Review of a minibinder against the Armatimonas inhibitor of cysteine peptidase

The starting design was an 83-residue, three-helix minibinder that lay across the strands and adjoining loops of its target, the inhibitor of cysteine peptidase from Armatimonas.

Target sequence: MQNKPRVITEADQGKEIKLRLGETFTIQLAANPTTGYSWYLLTGPAPWTPVSRKYVTDPHKPNLTGVGGKETFTFKAESVGGGFLRLLYLRGFEEKINTDKAFQVRIVVQK

Starting binder: NKKDEEANIELLRYLEEASQEAAGLDEKKLRKFVKRKAKEFLKILAKTYGLSEKTVKKLEKLIESIFELFAEWVEEYEKAKKQ

Structure prediction before any mutation:
């Protein structure tokens, strides 16, 4: 029935992403939870809603530990309009956020 | 320290929650609203967990840094859109 969801990654940082109403899309970001860092979603009321969040380890040799992966956020475009989708990658004791610890794209949902 | 860690995690989760409460605000007002709410919540956390002045100052600086970055990125987006 359904097409594959649109995938947004670090390569899309700062871009405008145009989606159709009803489309499911994902944001896949590098993550390594063994470091204590997590992605936190900061977005206002928006033309999309969160659906799910999961972490997938990158391919690696079987006996490696501490291997990173991808954190995947899934959303559904539920109304026409635009907004900024933002994420922070924090452990919590930073005094300043670095640009490689944050992500922002502009999402525009169209009919 | 464990109490500092717990308070910090609550602050970060509160940032997520507060961003959802900004109905009807334009992007600049949304950022100001969420930043203000975060600072207000930090005062509550400081009392609840007995946070040191050092910890509170670090978290205040983090909040400021986050919203300064987003403001800069909004400006970059708007410039790129205008060419």
């Amino acid at each position: 029935m359904q097409n594959k969801p649109r995938v947004i990654t670090e390569a899309d940082q700062g871009k405008e992403i145009k989606l159709r109403l009803g489309e499911t899309f994902t944001i896949q970001l590098a993550a390594n939870p063994t470091t204590g860092y997590s992605w936190y979603l900061l977005t206002g009321p928006a033309p999309w809603t969160p659906v799910s969040r999961k972490y997938v380890t990158d391919p690696h040799k079987p006996n490696l530990t501490g291997v990173g992966g991808k954190e995947t956020f899934t959303f559904k475009a539920e109304s026409v309009g635009g907004g900024f989708l933002r994420l922070l990658y924090l452990r919590g004791f930073e005094e300043k956020i670095n640009t490689d610890k944050a992500f922002q794209v502009r999402i525009v949902v169209q009919k | 320290n464990k109490k500092d860690e717990e308070a910090n995690i609550e602050l970060l989760r509160y940032l997520e929650e507060a961003s959802q409460e900004a109905a009807g605000l334009d992007e600049k007002k949304l950022r100001k609203f969420v930043k203000r709410k975060a600072k207000e919540f930090l005062k509550i956390l400081a009392k609840t967990y007995g946070l040191s002045e050092k910890t509170v100052k670090k978290l205040e600086k983090l909040i400021e840094s986050i919203f300064e970055l987003f403001a800069e990125w909004v400006e970059e987006y708007e410039k790129a859109k205008k060419q």

All structures and rankings here came from computation, and no affinity was measured.

Helix 1 rested L12 and L15 against target Y40, L42 and L90, while binder E16 and S19 hydrogen-bonded to the target backbone. From helix 2, E27 formed a salt bridge with target R86. Helix 3 ran from the target's E94–I97 loop, over target L88 and F84, to target E16. Each variant was built on the current lead, initially this design, and compared with it.

K58R/L62F changed helix 3, where K58 touched target E95 and L62 touched target E94 and K96, with a backbone hydrogen bond to target E95. The variant ranked lower. R58 turned to target F93, and F62 met target L90, E94 and I97 without that bond, suggesting that the ring altered the fit against the loop.

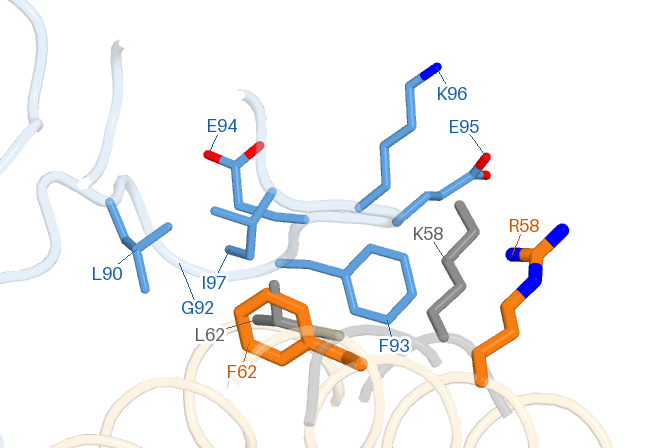
L62F/K58R beside target L90 and G92–I97, with old side chains gray, new ones orange and target residues blue. Here and below, any dashes link polar atoms that lie close in one sampled model; the description keeps to bonds found in a majority of the models.

A23S/L30Y replaced a loop alanine that grazed target P45 and a helix 2 leucine that grazed target G44, P45 and R86. The pair was predicted to stabilize the complex and became the current lead. S23 remained marginal, while Y30 settled against target G44, although helix 1 lost some contact with target L41 and T43. A flat ring may cover the exposed backbone at a glycine well, but neither change was tested alone.

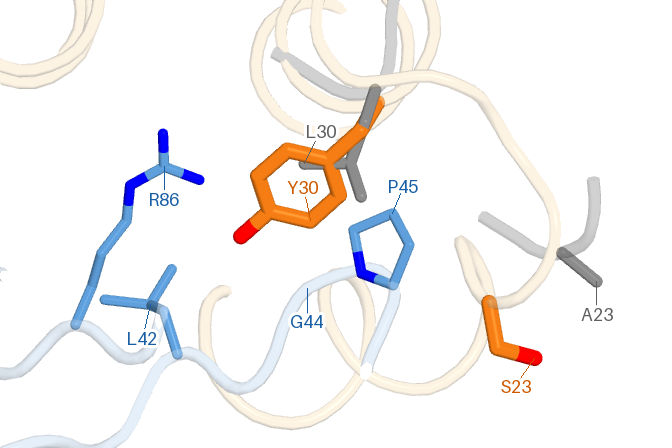
L30Y/A23S near target L42, G44, P45 and R86.

In E27Y/W73N, the original glutamate contacted target F84 and R86, and the helix 3 tryptophan spanned target Q13, T99 and A102–Q104. This variant ranked far lower. It could not be placed reliably on the target, plausibly because it gave up both a salt bridge and a broad aromatic surface.

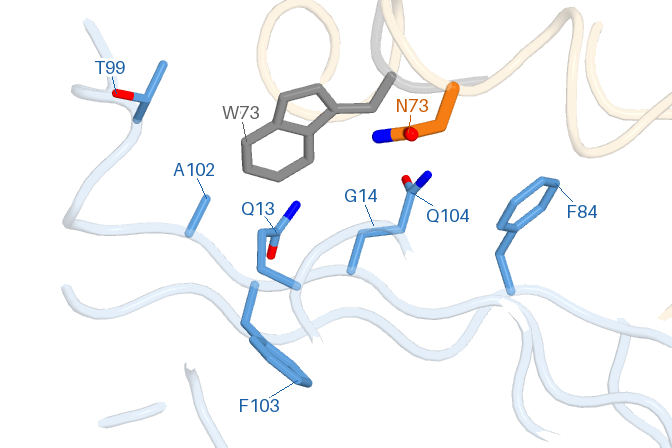
W73N, overlaid on the earlier pose, near target Q13, T99 and A102–Q104.

V34E/K58R altered a helix 2 valine with no lasting target contact and the lysine beside target E95. It was predicted to be very harmful. E34 stayed off the interface and R58 still touched target E95, yet the binder shifted and D4 left target F93. The local contacts did not explain this, though a charge at 34 may disturb the binder's own packing.

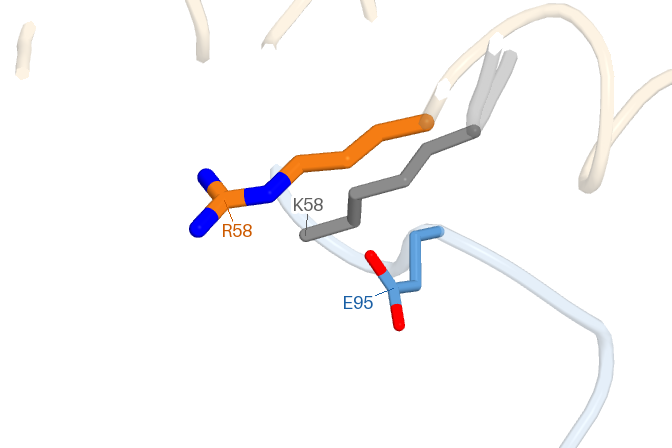
K58R beside target E95, with the old binder overlaid on the new pose.

S19G/V74I involved a helix 1 serine that touched target L42 and bonded to the backbone of target T43, plus a helix 3 valine against target F84. The prediction was a strongly destabilized complex. I74 kept its contact, but G19 only brushed target T43 and G44. Glycine lacks the bonding hydroxyl and tends to loosen helices, making it the likelier cause.

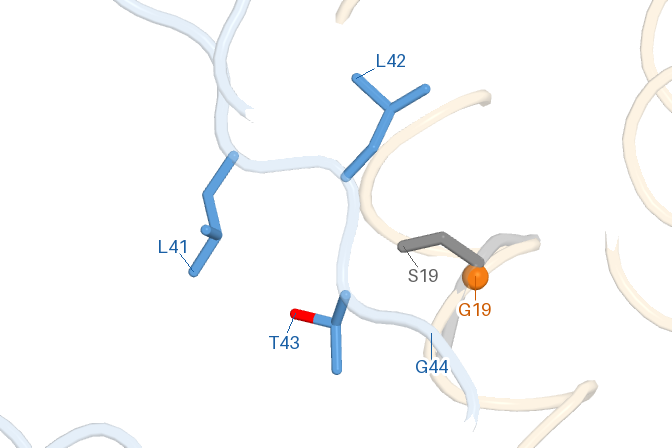
S19G alongside target L41–G44.

Before Q20E/L69V, Q20 in helix 1 skimmed target T43 and L69 in helix 3 touched target I97 and T99. The changes were predicted to be harmful. E20 had no consistent partner and V69 reached only target I97, so the shorter side chain probably left that patch less well covered.

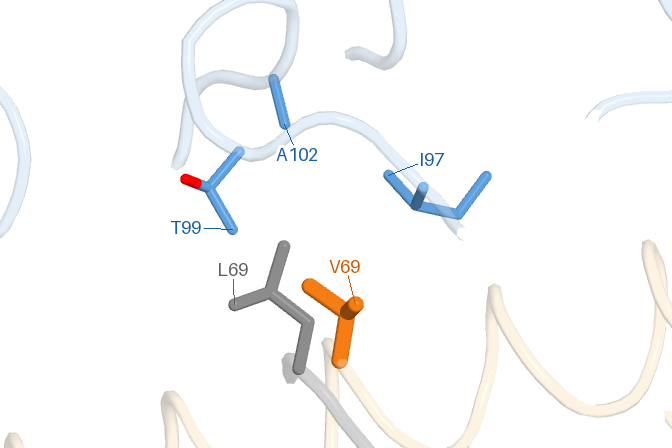
L69V near target I97, T99 and A102.

V34R/K81Y changed the noncontacting valine and the helix 3 lysine that formed a salt bridge with target E16. It ranked far below the current lead. No dependable arrangement emerged, which could reflect the missing charge pair, a charge at 34, or both.

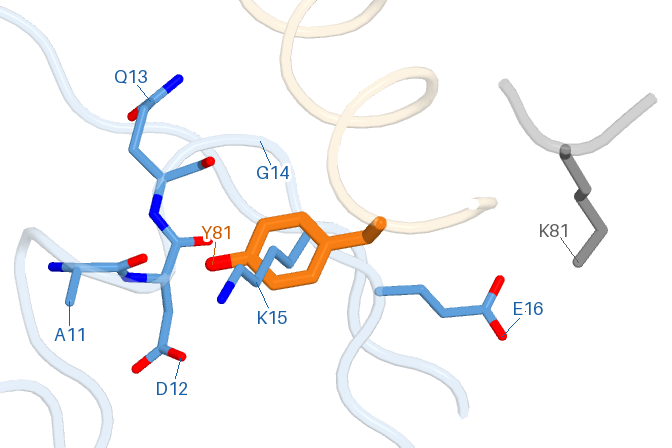
K81Y, overlaid on the earlier pose, beside target A11–E16.

E16Q/L62M replaced the binder glutamate that touched target Y40 and bonded to the backbone of target L41, along with the leucine at target E94–K96. This was predicted to destabilize the complex. Q16 preserved both interactions, whereas M62 retained only target E94, pointing tentatively to a poorer fit at the loop.

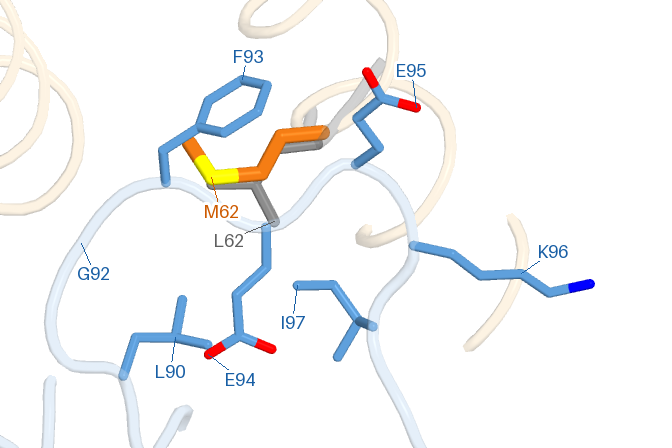
L62M beside target L90 and G92–I97.

L62W/S65G changed that leucine and a nearby serine, which touched target K96 and bonded to the backbone of target I97. The result ranked much lower. W62 reached target L90, F93 and I97 and bonded to the backbone of target E94, but the bonds to target E95 and I97 vanished, as did that from S19 to target T43. The bulky ring and flexible glycine may have reseated the binder at the expense of its existing contacts.

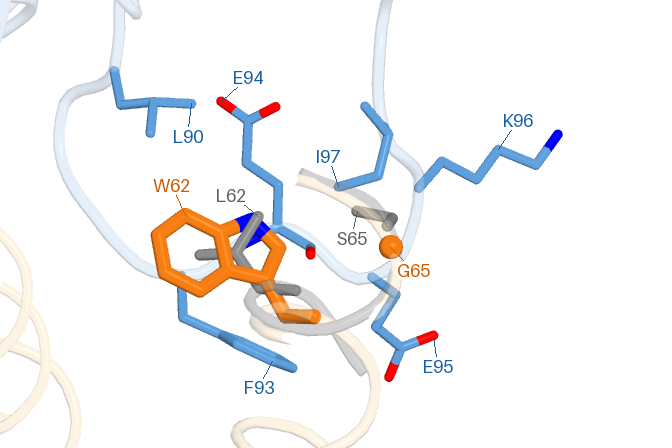
L62W/S65G against target L90 and F93–I97.

With N8A/F70E, the residues replaced were a helix 1 asparagine on target G92 and a helix 3 phenylalanine on target R86 and L88. The pair was predicted to be strongly destabilizing. A8 kept its contact, and E70 gained a salt bridge with target R86 but lost target L88, while helix 1 slipped off target L42. A charge pair apparently could not replace the nonpolar cover.

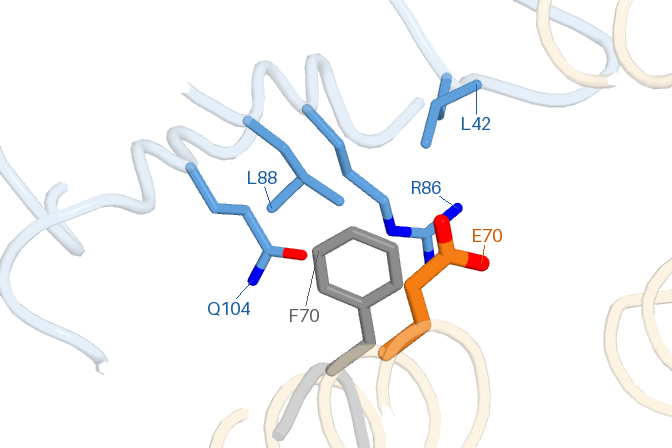
F70E among target L42, R86, L88 and Q104.

E27S/S65N exchanged the glutamate at target F84 and R86 and the serine at target K96 and I97. It ranked far lower, and its position on the target was uncertain. Serine cannot supply the salt bridge, and asparagine may be too long to reproduce the bond to the backbone.

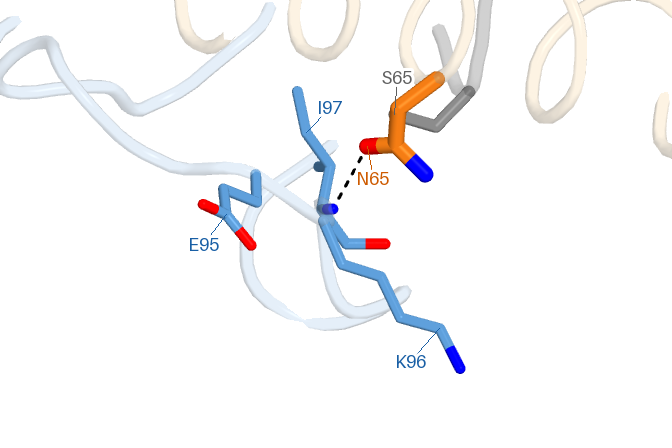
S65N near target E95, K96 and I97.

E27Y/F70Q altered two neighbors of target R86, which also touched target F84 and L88, respectively. The combination was predicted to be very harmful. No reliable placement was found, perhaps because this patch lost its complementary charge and its hydrophobic partner together.

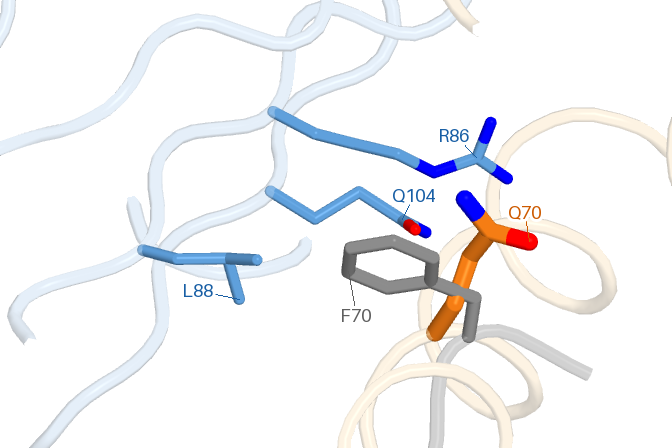
F70Q, overlaid on the earlier pose, near target R86, L88 and Q104.

In G24R/I66Q, the loop glycine had no regular partner, while the helix 3 isoleucine sat against target L88 and I97. The variant ranked much lower. The binder moved, with R24 bonding to target T49, Q66 meeting target F93, and helix 1 leaving target L42. A polar amide probably suited the isoleucine's nonpolar site poorly.

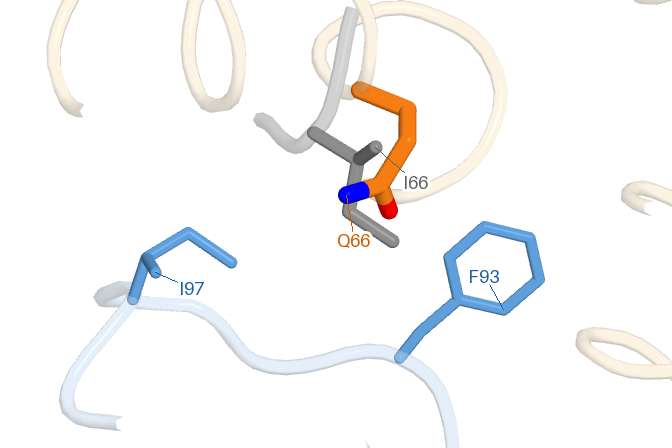
I66Q with target F93 and I97, the old binder overlaid on the new pose.

D4Y/E27F replaced a helix 1 aspartate touching target F93 and the glutamate at target F84 and R86. Marked destabilization was predicted. Y4 hardly reached target F93, and F27 leaned on target R86 without a salt bridge. Together with the tyrosine and serine variants, this suggested a preference for negative charge at 27.

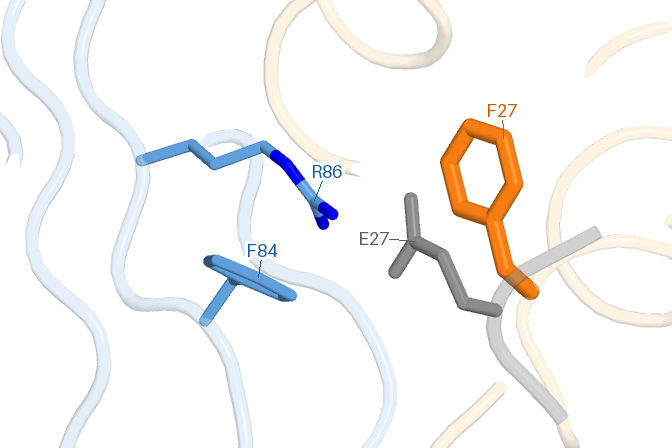
E27F beside target F84 and R86.

F70L/W73K changed the aromatics covering target R86 and L88 and the patch around target A102. It ranked lower. L70 kept both partners, but K73 retained only a backbone hydrogen bond with target Q104. Lost tryptophan packing was a likely cost, while keeping 70 nonpolar may have limited the damage.

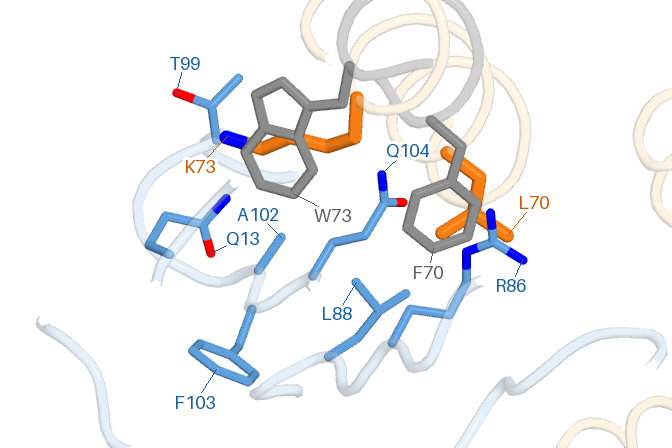
W73K/F70L near target Q13, R86, L88, T99 and A102–Q104.

Y30I/L69W replaced the tyrosine on target G44 and the leucine on target I97 and T99. It was predicted to destabilize the complex substantially. I30 touched target G44 and P45, and W69 added target L88 and A102. However, L15, L62 and W73 lost target L42, E94 and Q13, respectively, so the larger ring may have crowded the interface.

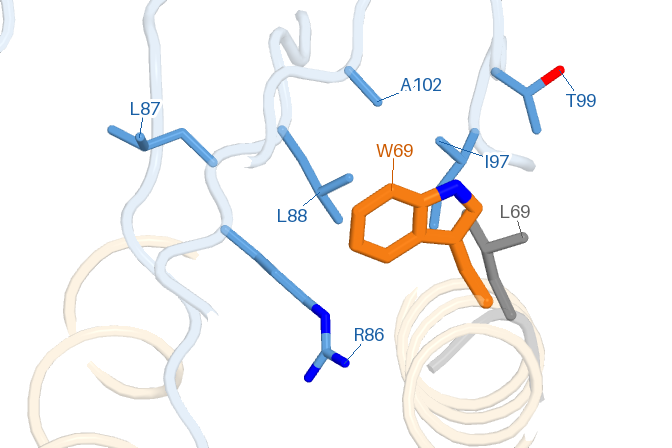
L69W near target R86–L88, I97, T99 and A102, with the old binder overlaid on the new pose.

N1W/S23N changed the terminal asparagine, which had no persistent target contact, and the loop serine at the edge of target P45. The variant ranked below the current lead. W1 found no partner and N23 stayed marginal, so the contacts offered no explanation.

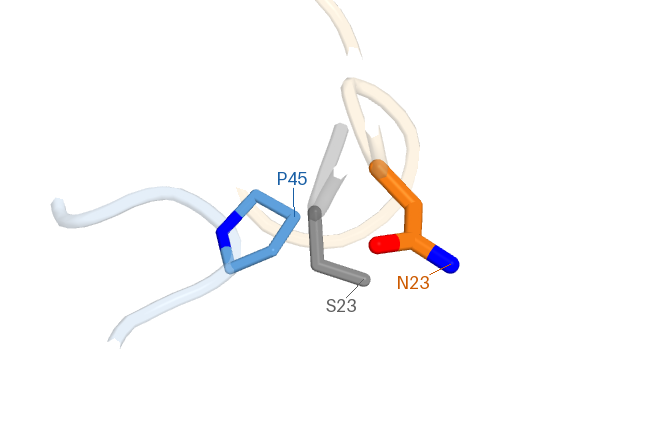
S23N beside target P45.

E5K/L59Y altered a helix 1 glutamate that only skimmed target F93 in the current lead and a helix 3 leucine with no steady partner. The pair was predicted to be helpful and was carried forward. K5 lay against target F93, Y59 lightly met target E94, and L62 gained packing against target E95. Lysine's long chain may suit the ring, and its charge the nearby acidic residues, though its contribution was not separated from that of Y59.

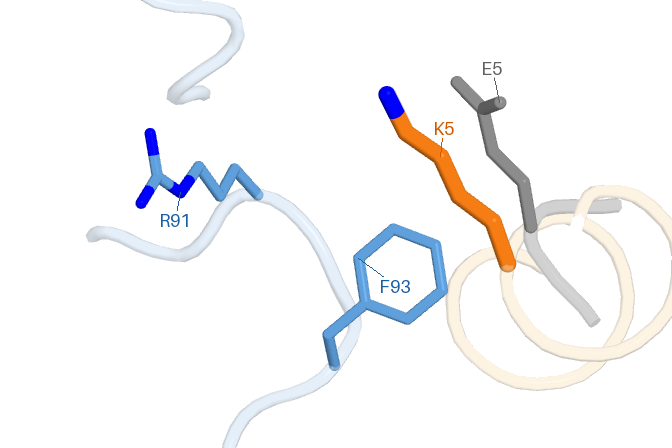
E5K near target R91 and F93.

The best design overall carried E5K/A23S/L30Y/L59Y and ranked higher than the start. Its interface was confidently predicted, with Y30 now touching target G44 and P45 and hydrogen-bonding to the backbone of the former.

Final binder: NKKDKEANIELLRYLEEASQEASGLDEKKYRKFVKRKAKEFLKILAKTYGLSEKTVKKYEKLIESIFELFAEWVEEYEKAKKQ

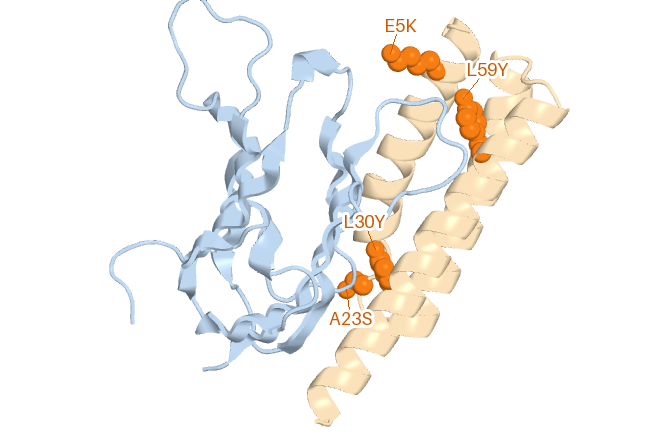
The final complex, with the target pale blue, the binder pale orange and side chains that differ from the start as orange spheres.

Because changes always came in pairs, preferences at single positions remained inferences. The predictions favored a nonpolar face on helix 3: I66 and L69 around target L88, I97 and T99, F70 over target R86 and L88, and a broad W73 ring across target A102–Q104. Around it, they favored an acidic residue at 27 for target R86, serines at 19 and 65 to bond with the target backbone, leucine at 62 against the loop, and probably K81 opposite target E16. Gains came at the margins, from Y30 with S23 and from K5 with Y59. The predictions disfavored polar replacements at 66, 70 and 73, larger rings at 62 and 69, glycine in place of the bonding serines, and charge at 34, even where a variant made new contacts.